# Side-chain swaps in an antibody Fv modelled against NlpE

The target is the copper resistance protein NlpE from Gammaproteobacteria.

Target sequence: MNKKPLIALMSVVALAACQDQKVESPQPAEQPVMADSAHSARTALDWNGIYKGSVPCSDCAGTNLLLELKMDGQYSLGRSYMDKMSAMVMEEGEFTWNDAGNAVQVGEYRFFVAENQLFLVASDEQRLVDDDGEPYTLSKDMM

Starting Fv, with the heavy chain (HC) and light chain (LC) each numbered sequentially: VH: EVQLQQSGPELEKPGASVKISCKASGYTFISFRINWVKQSNGKSLEWIGNILPGFGSISYNQKFKGRATLTVDKSSSTAYMQLKSLTSEDSAVYYCARNRHGIAAFTYWGQGTTLTVSS VL: DIQMTQSPASLSASVGETVTITCRASKNIENNLAWYQQKQGKSPQLLVYNANNLAEGVPSRFSGSGSGTQFSLKINSLQPEDFGSYYCQHYYDESLTFGGGTKLEIK

The two are predicted to dock like this:
């Protein structure tokens, strides 16, 4: 706590958002800067839409996700399981933003919101990656 | 190189608790489920449960619910399996294991931890 | 829980022979089946996943087959290092049940 507030309170630039800041997070950019509500993904990106990708599964090779984020704060989430013949299972609900406006909680999943992509993150917002170092990514379906 | 290094042998009495560790290296710990497997009498294999460290989400085999507790320490890349109220039937070798994304089966295994419960 | 019935429980064979081990599921598990090899005193090692895909580094003398409820592991031209125990496992649902094992011994 103290470290972060000190950094913020001191008008000091520091990151890290880590440096997870691929984002652009949209922030500030690079360099330019620092995260706050005015520069969050929620306020700066066209985050609503349909996303596809895969995430870890407890009893299967992976879970394919078809996720729609709606402007009214509702989501629709389809799951299908790799290498299984079962039909896609649909879930609907409300997603919520973190305080910084750069990640969303969608049911059991948390995603960092980037331009046209969602990255699966842990509850502390560390990015999850596969054995090749690639993040578990949902990509926006650009019709 | 993916490695799962388990804690050493345990000797306990009935009614005690034990906590077995599995230290992971060579991959991003938070990104993969760690599974726990019991092998009794050098033969029978049973899945105990798994945990995804990044979320702390846990699935248990119903047989072990209430007796086994799965936890992680992300800072040390270590998973733990605790058994309480031990009986002689808990004497077994316990393994941690994980899959690769895209393959559900267990690709990587720890070396095993022998637990002996005797009066 | 889905039961996995593995047979035979033990098998004796000579180097150079071909053997087949079978696993039967109590319900249709599609291709959600793995085979593991366990040598004495060692951890299990993945041989086959999704019924018929060889894991990385597994010799081509191993092959898996089957779907639904009937599965087989075939080992051609047995080598000295192939003796040990073999297990099937399903991952069709969260029961993740193993077969009872087959001990493959040198004749």
């Amino acid at each position: 706590m103290n470290k972060k507030p000190l950094i913020a309170l001191m008008s000091v630039v520091a990151l890290a958002a880590c440096q997870d800041q691929k984002v652009e997070s949209p922030q500030p950019a690079e360099q330019p800067v620092m995260a706050d509500s005015a520069h969050s993904a929620r306020t700066a990106l066209d985050w609503n839409g349909i996303y596809k990708g895969s995430v870890p599964c407890s009893d299967c090779a992976g879970t394919n996700l078809l996720l729609e984020l709606k402007m009214d704060g509702q989501y629709s989430l389809g799951r299908s399981y790799m290498d299984k013949m079962s039909a896609m299972v649909m879930e609907e609900g409300e997603f919520t933003w973190n305080d910084a406006g750069n990640a969303v909680q969608v049911g059991e999943y948390r995603f960092f919101v980037a331009e046209n992509q969602l990255f699966l993150v842990a509850s502390d917002e560390q990015r999850l990656v596969d054995d090749d170092g690639e993040p578990y990514t949902l990509s926006k379906d650009m019709m | 190189e993916v490695q799962l290094q388990q804690s050493g042998p345990e000797l306990e009495k009935p009614g005690a608790s034990v906590k077995i560790s599995c230290k992971a290296s060579g991959y991003t710990f938070i990104s993969f489920r760690i599974n726990w497997v019991k092998q009794s009498n050098g033969k029978s294999l049973e899945w105990i449960g798994n945990i995804l460290p990044g979320f702390g989400s846990i699935s248990y085999n119903q047989k072990f619910k209430g007796r086994a507790t799965l936890t992680v320490d992300k800072s040390s890349s270590t998973a733990y399996m605790q058994l309480k109220s031990l009986t002689s039937e808990d004497s077994a070798v316990y393994y941690c294991a994980r899959n690769r994304h895209g393959i559900a089966a267990f690709t990587y295994w720890g070396q095993g931890t022998t637990l002996t419960v005797s009066s | 829980d889905i039961q996995m019935t593995q047979s035979p429980a033990s098998l004796s064979a000579s180097v150079g022979e071909t053997v087949t081990i079978t696993c039967r599921a109590s319900k249709n598990i599609e291709n959600n089946l793995a085979w593991y090899q366990q040598k004495q005193g060692k951890s299990p090692q993945l041989l086959v996943y999704n019924a018929n895909n060889l894991a990385e580094g597994v010799p081509s003398r191993f092959s898996g087959s089957g779907s639904g409820t009937q599965f087989s592991l075939k080992i051609n031209s047995l080598q000295p290092e192939d003796f040990g125990s073999y297990y099937c496992q399903h991952y069709y649902d969260e029961s993740l049940t193993f077969g009872g094992g087959t001990k493959l011994e040198i004749k």

All structures and effects described here are computed predictions that no measurement has verified.

## HC G54P

HC G54P appears detrimental to predicted binding relative to the starting Fv, which is the first baseline. The swap puts a rigid proline in place of a flexible glycine in CDR-H2. Neither the starting Fv nor the mutant can be placed reliably on the target, so no contacts are available to explain the difference. G54 is kept.

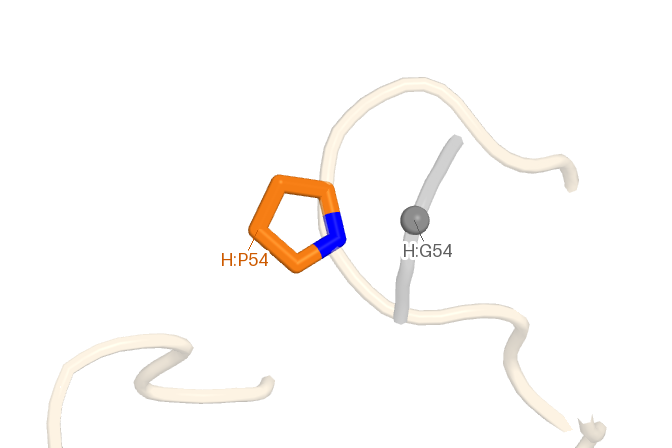
HC G54P, with the old binder laid onto the new pose and no target residue near enough to draw; close-ups show the old side chain in gray, the new one in orange and target residues in blue. In every panel, a dashed line is a polar contact in that particular model; the text follows the consensus of the predictions, so the two can differ.

## HC N99G

The model suggests that HC N99G leaves affinity for the target lower than before. Removing this amide side chain near the base of CDR-H3 could loosen the loop, but the pose is uncertain with either residue and the cause remains open. The baseline is unchanged.

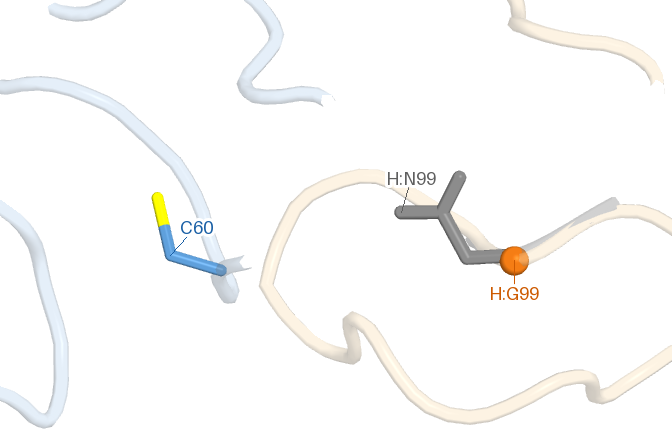
HC N99G, shown with target C60.

## HC R33G

For HC R33G, the predicted verdict is a loss. The swap strips a long, positively charged side chain from CDR-H1. The mutant, like the baseline, has no dependable placement, so the loss cannot be traced to a particular contact. The swap is dropped.

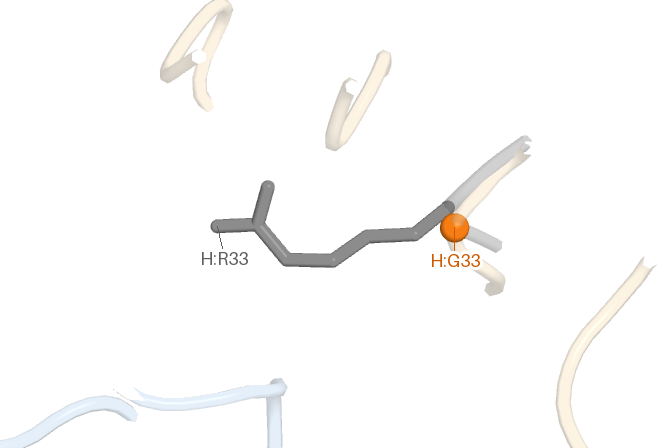
HC R33G, with the old binder laid onto the new pose and no target residue close enough to appear.

## HC R33F

HC R33F appears unfavorable for modelled binding. Phenylalanine keeps bulk at this CDR-H1 position while exchanging the charge for an aromatic ring. The pose remains unresolved and offers no explanation, and the starting Fv stays the baseline.

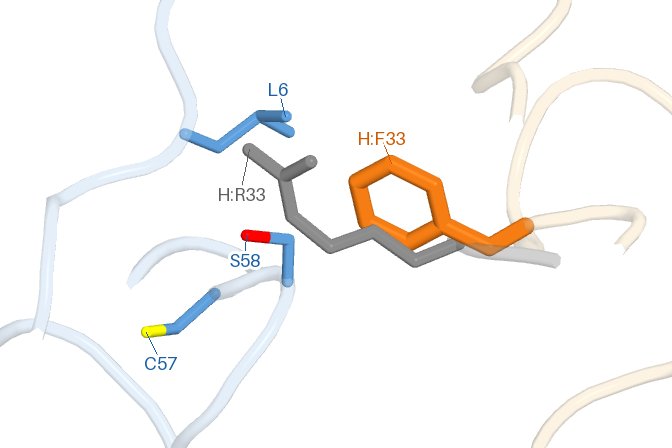
HC R33F, shown with target L6, C57 and S58.

## HC A104P

The model suggests that HC A104P lowers affinity. Proline removes a backbone NH and restricts the shapes open to CDR-H3, which might be costly, although neither version docks clearly enough to tell. A104 is retained.

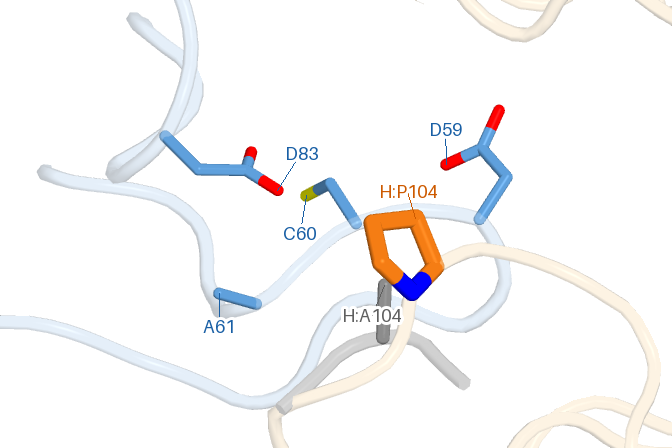
HC A104P, shown with target D59, C60, A61 and D83.

## HC F55L

For HC F55L, the predicted verdict is a large gain. With phenylalanine at this CDR-H2 position, the Fv has no settled pose. With leucine it adopts one, and HC L55 rests against target Y109 and L120, both in strands.

Both side chains are hydrophobic, so the likely distinction is shape: a smaller, branched leucine may fit this surface where a broad, flat ring does not. This mutant becomes the baseline.

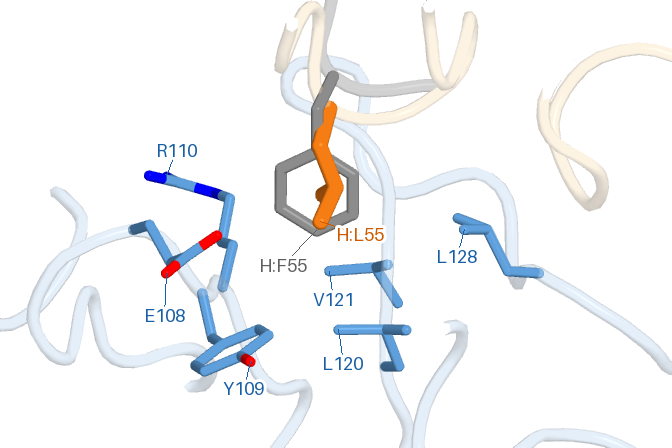
HC F55L, shown with target E108, Y109, R110, L120, V121 and L128.

## HC G102V

HC G102V appears strongly detrimental to predicted binding. In CDR-H3, the glycine only grazes target A61, and valine makes the same marginal contact, so the contacts do not account for the size of the loss. Glycine may permit a backbone conformation or a close approach that a branched residue hinders. The swap is discarded.

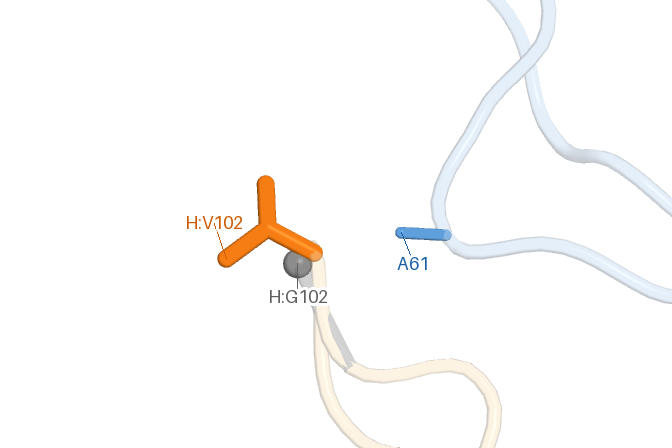
HC G102V, shown with target A61.

## HC H101T

The model suggests that HC H101T leaves affinity higher than before. The CDR-H3 histidine lies against target D130, D131 and Y136, hydrogen-bonding to Y136 and, through its backbone, to D131. Threonine gives up Y136 but keeps the packing on the aspartates and the backbone bond. It also adds hydrogen bonds to the side chain and backbone of target D131.

A short side chain bearing a hydroxyl seems well suited to this acidic loop, and the closer engagement of D131 plausibly outweighs the lost tyrosine contact. The baseline now carries HC F55L and H101T.

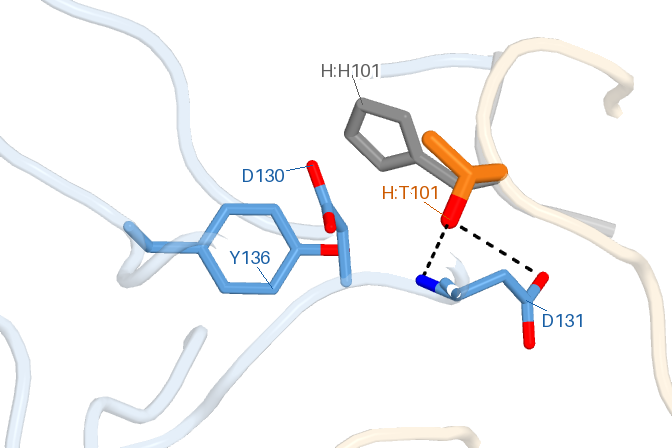
HC H101T, shown with target D130, D131 and Y136.

## HC I30L

For HC I30L, the predicted verdict is a loss. Either isomer at this CDR-H1 position packs against target Q126 and L128, and the differences arise elsewhere. HC G54 gains a backbone-to-backbone hydrogen bond with target S123, and HC K74 also bonds to S123. Meanwhile, HC L52 loses contact with target L128, and HC S59 loses its hydrogen bond to target S58.

Moving the side-chain branch seems to shift the fit of the neighboring loop, and the new bonds apparently do not compensate. I30 stays.

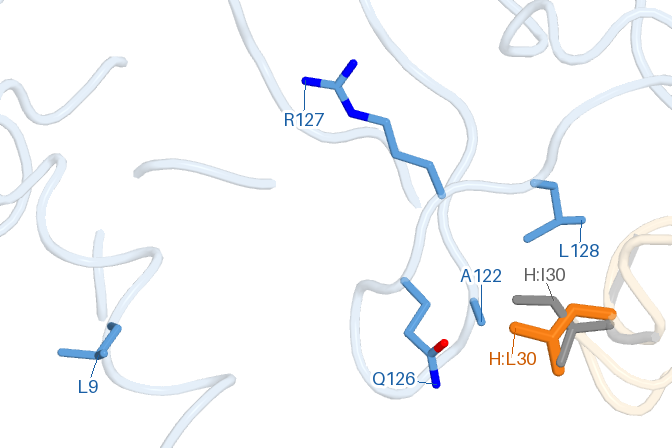
HC I30L, shown with target A122, Q126, R127 and L128.

## HC F32H

HC F32H appears inconsequential for predicted binding. The CDR-H1 phenylalanine lies against target D130 and D131. Histidine keeps the D130 contact, loses D131 and forms a hydrogen bond to the backbone of target V129. The polar bond may roughly offset the reduced packing. With no clear advantage, the swap is not carried forward.

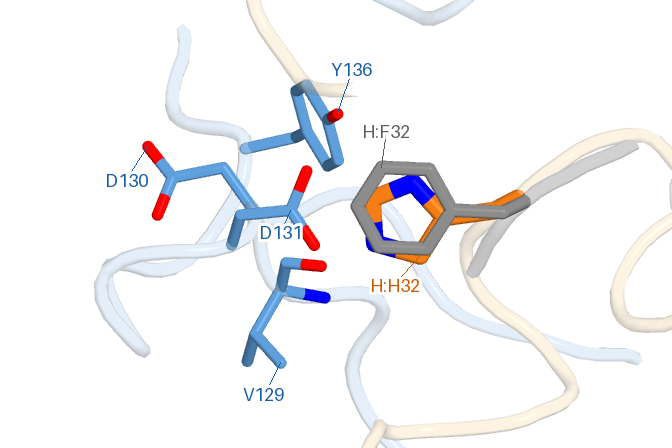
HC F32H, shown with target V129, D130, D131 and Y136.

## HC A104I

The model suggests that HC A104I leaves affinity far lower than before. In the baseline, the methyl group of this CDR-H3 alanine sits against target C60. With isoleucine, the Fv can no longer be placed with confidence.

The space beside C60 is probably too tight for a larger side chain. Together with the earlier proline mutant, this suggests that the position needs a small residue with an ordinary backbone. Alanine is kept.

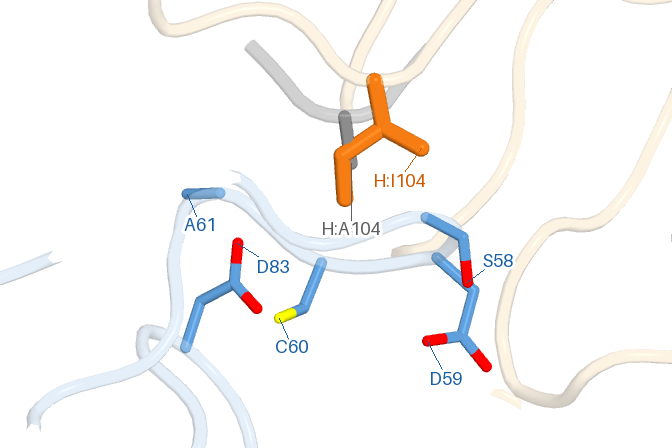
HC A104I, shown with target S58, D59, C60, A61 and D83.

## HC R98A

For HC R98A, the predicted verdict is a large loss. The arginine at the base of CDR-H3 forms a salt bridge with target D131. Alanine has neither the reach nor the charge to replace it, and the mutant has no reliable pose. The bridge is likely an anchor for the interface, although arginine here may also support the loop itself. The baseline retains R98.

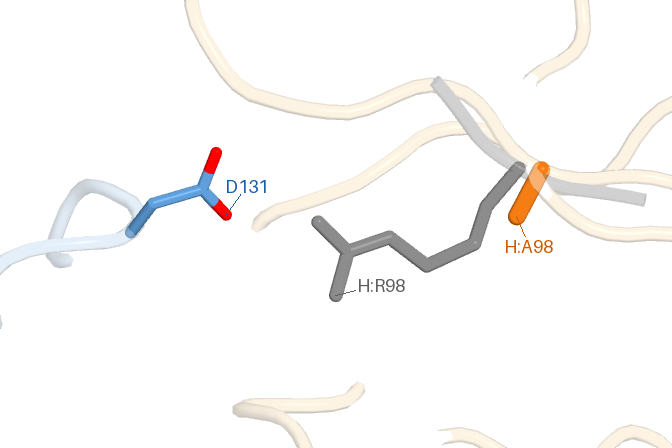
HC R98A, shown with target D131.

## HC L52R

HC L52R appears severely detrimental to modelled binding. The CDR-H2 leucine contacts target L128, whereas arginine lies against target S58 and forms a salt bridge with target E108. HC R33 gains hydrogen bonds to the backbone of target C57 and S58, while HC N50 and S59 lose their bonds to S58.

A new salt bridge is thus no guarantee of improvement. It may not repay the lost hydrophobic contact, the rearranged hydrogen bonds and the cost of placing another positive charge near HC R33. L52 is kept.

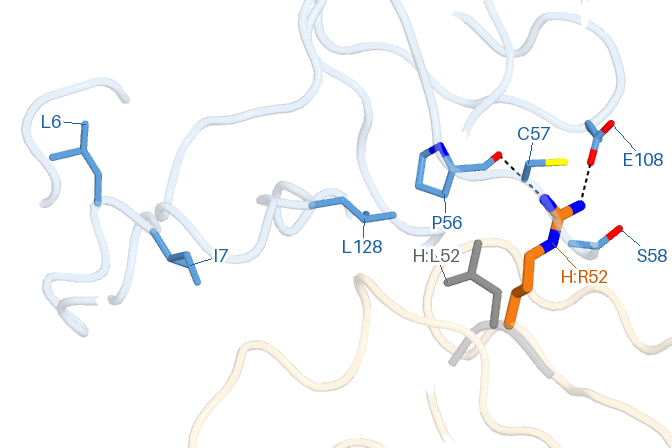
HC L52R, shown with target P56, C57, S58, E108 and L128.

## HC G102E

The model suggests that HC G102E sharply reduces affinity. Glycine makes only glancing contact with target A61, yet glutamate leaves the Fv without a well-defined pose. Since neutral valine also fares much worse here, charge is unlikely to be the whole explanation. A need for minimal bulk or for glycine's backbone freedom would fit both mutants. The baseline is unchanged.

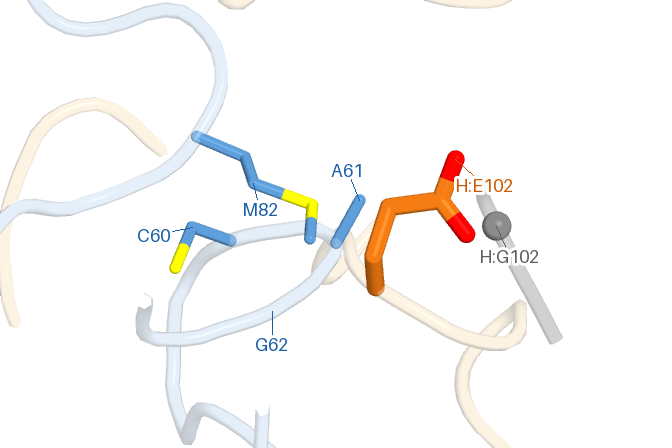
HC G102E, with the mutant laid onto the earlier design's pose and shown with target C60, A61, G62 and M82.

## LC Y91S

For LC Y91S, the predicted verdict is neutral. This CDR-L3 residue hydrogen-bonds to target K84 through its backbone, and serine does so just as tyrosine does. Nearby, LC N32 exchanges a hydrogen bond to K84 for packing against it. The ring seems to add little, as expected for a contact made by the main chain. The baseline keeps Y91.

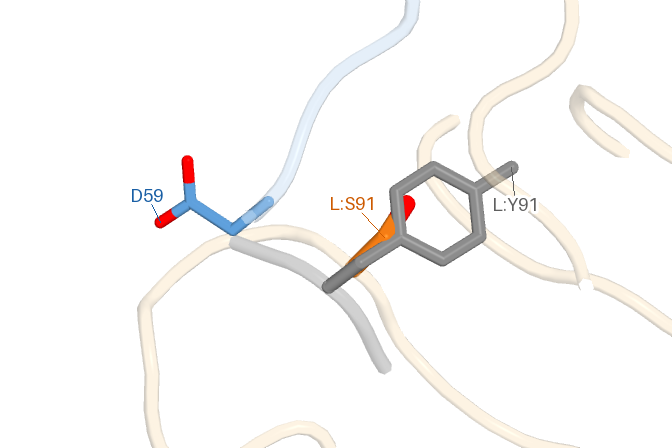
LC Y91S, shown with target D59.

## HC I58Y

HC I58Y appears harmful to predicted binding. Neither isoleucine nor tyrosine at this CDR-H2 position makes lasting contact with the target. However, the adjacent HC S59 loses its hydrogen bond to target S58, so the larger ring may act indirectly by disturbing its neighbor. The swap is dropped.

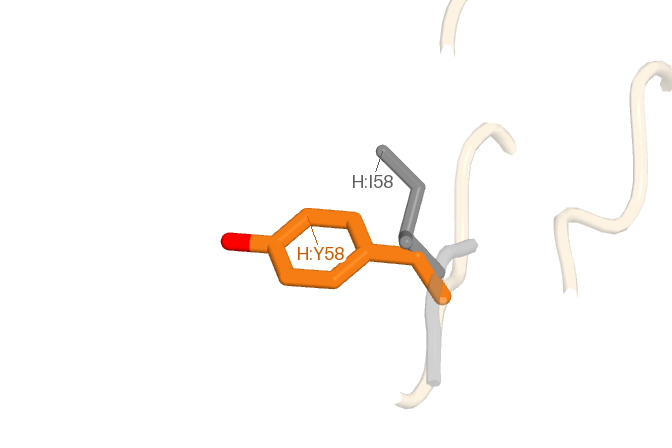
HC I58Y, with no target residue within drawing distance.

## HC R33Y

The model suggests that HC R33Y leaves affinity higher than before. The CDR-H1 arginine packs only against target S58, while tyrosine extends across target P56, C57 and S58. LC N32 also gains packing on target K84. In exchange, HC N50 and S59 give up their previous hydrogen bonds to target S58, and HC L52 leaves target L128.

A flat ring plausibly covers this uncharged, proline-containing stretch better than arginine does. The similar phenylalanine is unfavorable in the starting Fv, but that background lacks HC F55L and H101T and has no settled pose. The difference could therefore reflect either the background or tyrosine's hydroxyl. This swap is carried forward.

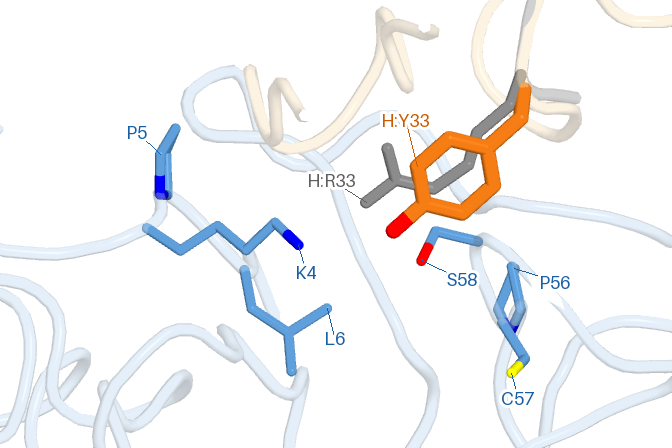
HC R33Y, shown with target L6, P56, C57 and S58.

## The resulting design

The best design overall combines HC R33Y, F55L and H101T with an unchanged LC. It has a confidently modelled interface and is predicted to bind far better than the starting Fv.

Final sequence: VH: EVQLQQSGPELEKPGASVKISCKASGYTFISFYINWVKQSNGKSLEWIGNILPGLGSISYNQKFKGRATLTVDKSSSTAYMQLKSLTSEDSAVYYCARNRTGIAAFTYWGQGTTLTVSS VL: DIQMTQSPASLSASVGETVTITCRASKNIENNLAWYQQKQGKSPQLLVYNANNLAEGVPSRFSGSGSGTQFSLKINSLQPEDFGSYYCQHYYDESLTFGGGTKLEIK

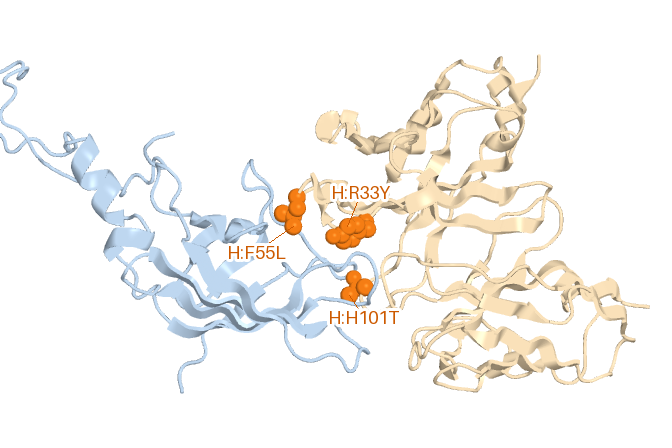
The whole final complex, with the target in pale blue, the binder in pale orange and the side chains that differ from the start as orange spheres.

## What NlpE wants from a binder

The predictions favor a compact aliphatic residue against the target's strands. Leucine at HC 55, on target Y109 and L120, is the swap that first yields a defined pose.

Along the target loop from Q126 to D131, they favor packing followed by polar recognition. HC T28, I30 and S31 cover target Q126, L128 and V129. Target D131 is best met by a positive charge at HC 98 and a short hydrogen-bonding side chain at HC 101, while HC 32 accepts phenylalanine or histidine.

At the target loop from P56 to A61, the favored residues are tyrosine at HC 33, leucine at HC 52, alanine at HC 104 and glycine at HC 102. In the final model, HC L52 rests on target P56, and HC N50 bonds to the backbone of target S58. The LC meets target D83, K84 and M85 through E30, N32, N50 and the backbones of Y91 and Y92, and LC E94 contacts target S58 and D59 despite sharing the latter's charge. Of these LC positions only 91 is tested, and it tolerates serine.

The predictions argue against added bulk at HC 102 or 104, removal of HC R98, and arginine at HC 52, even with a salt bridge on offer. They also disfavor leucine at HC 30 and tyrosine at HC 58, swaps that preserve their own contacts or make none, yet unsettle those of their neighbors.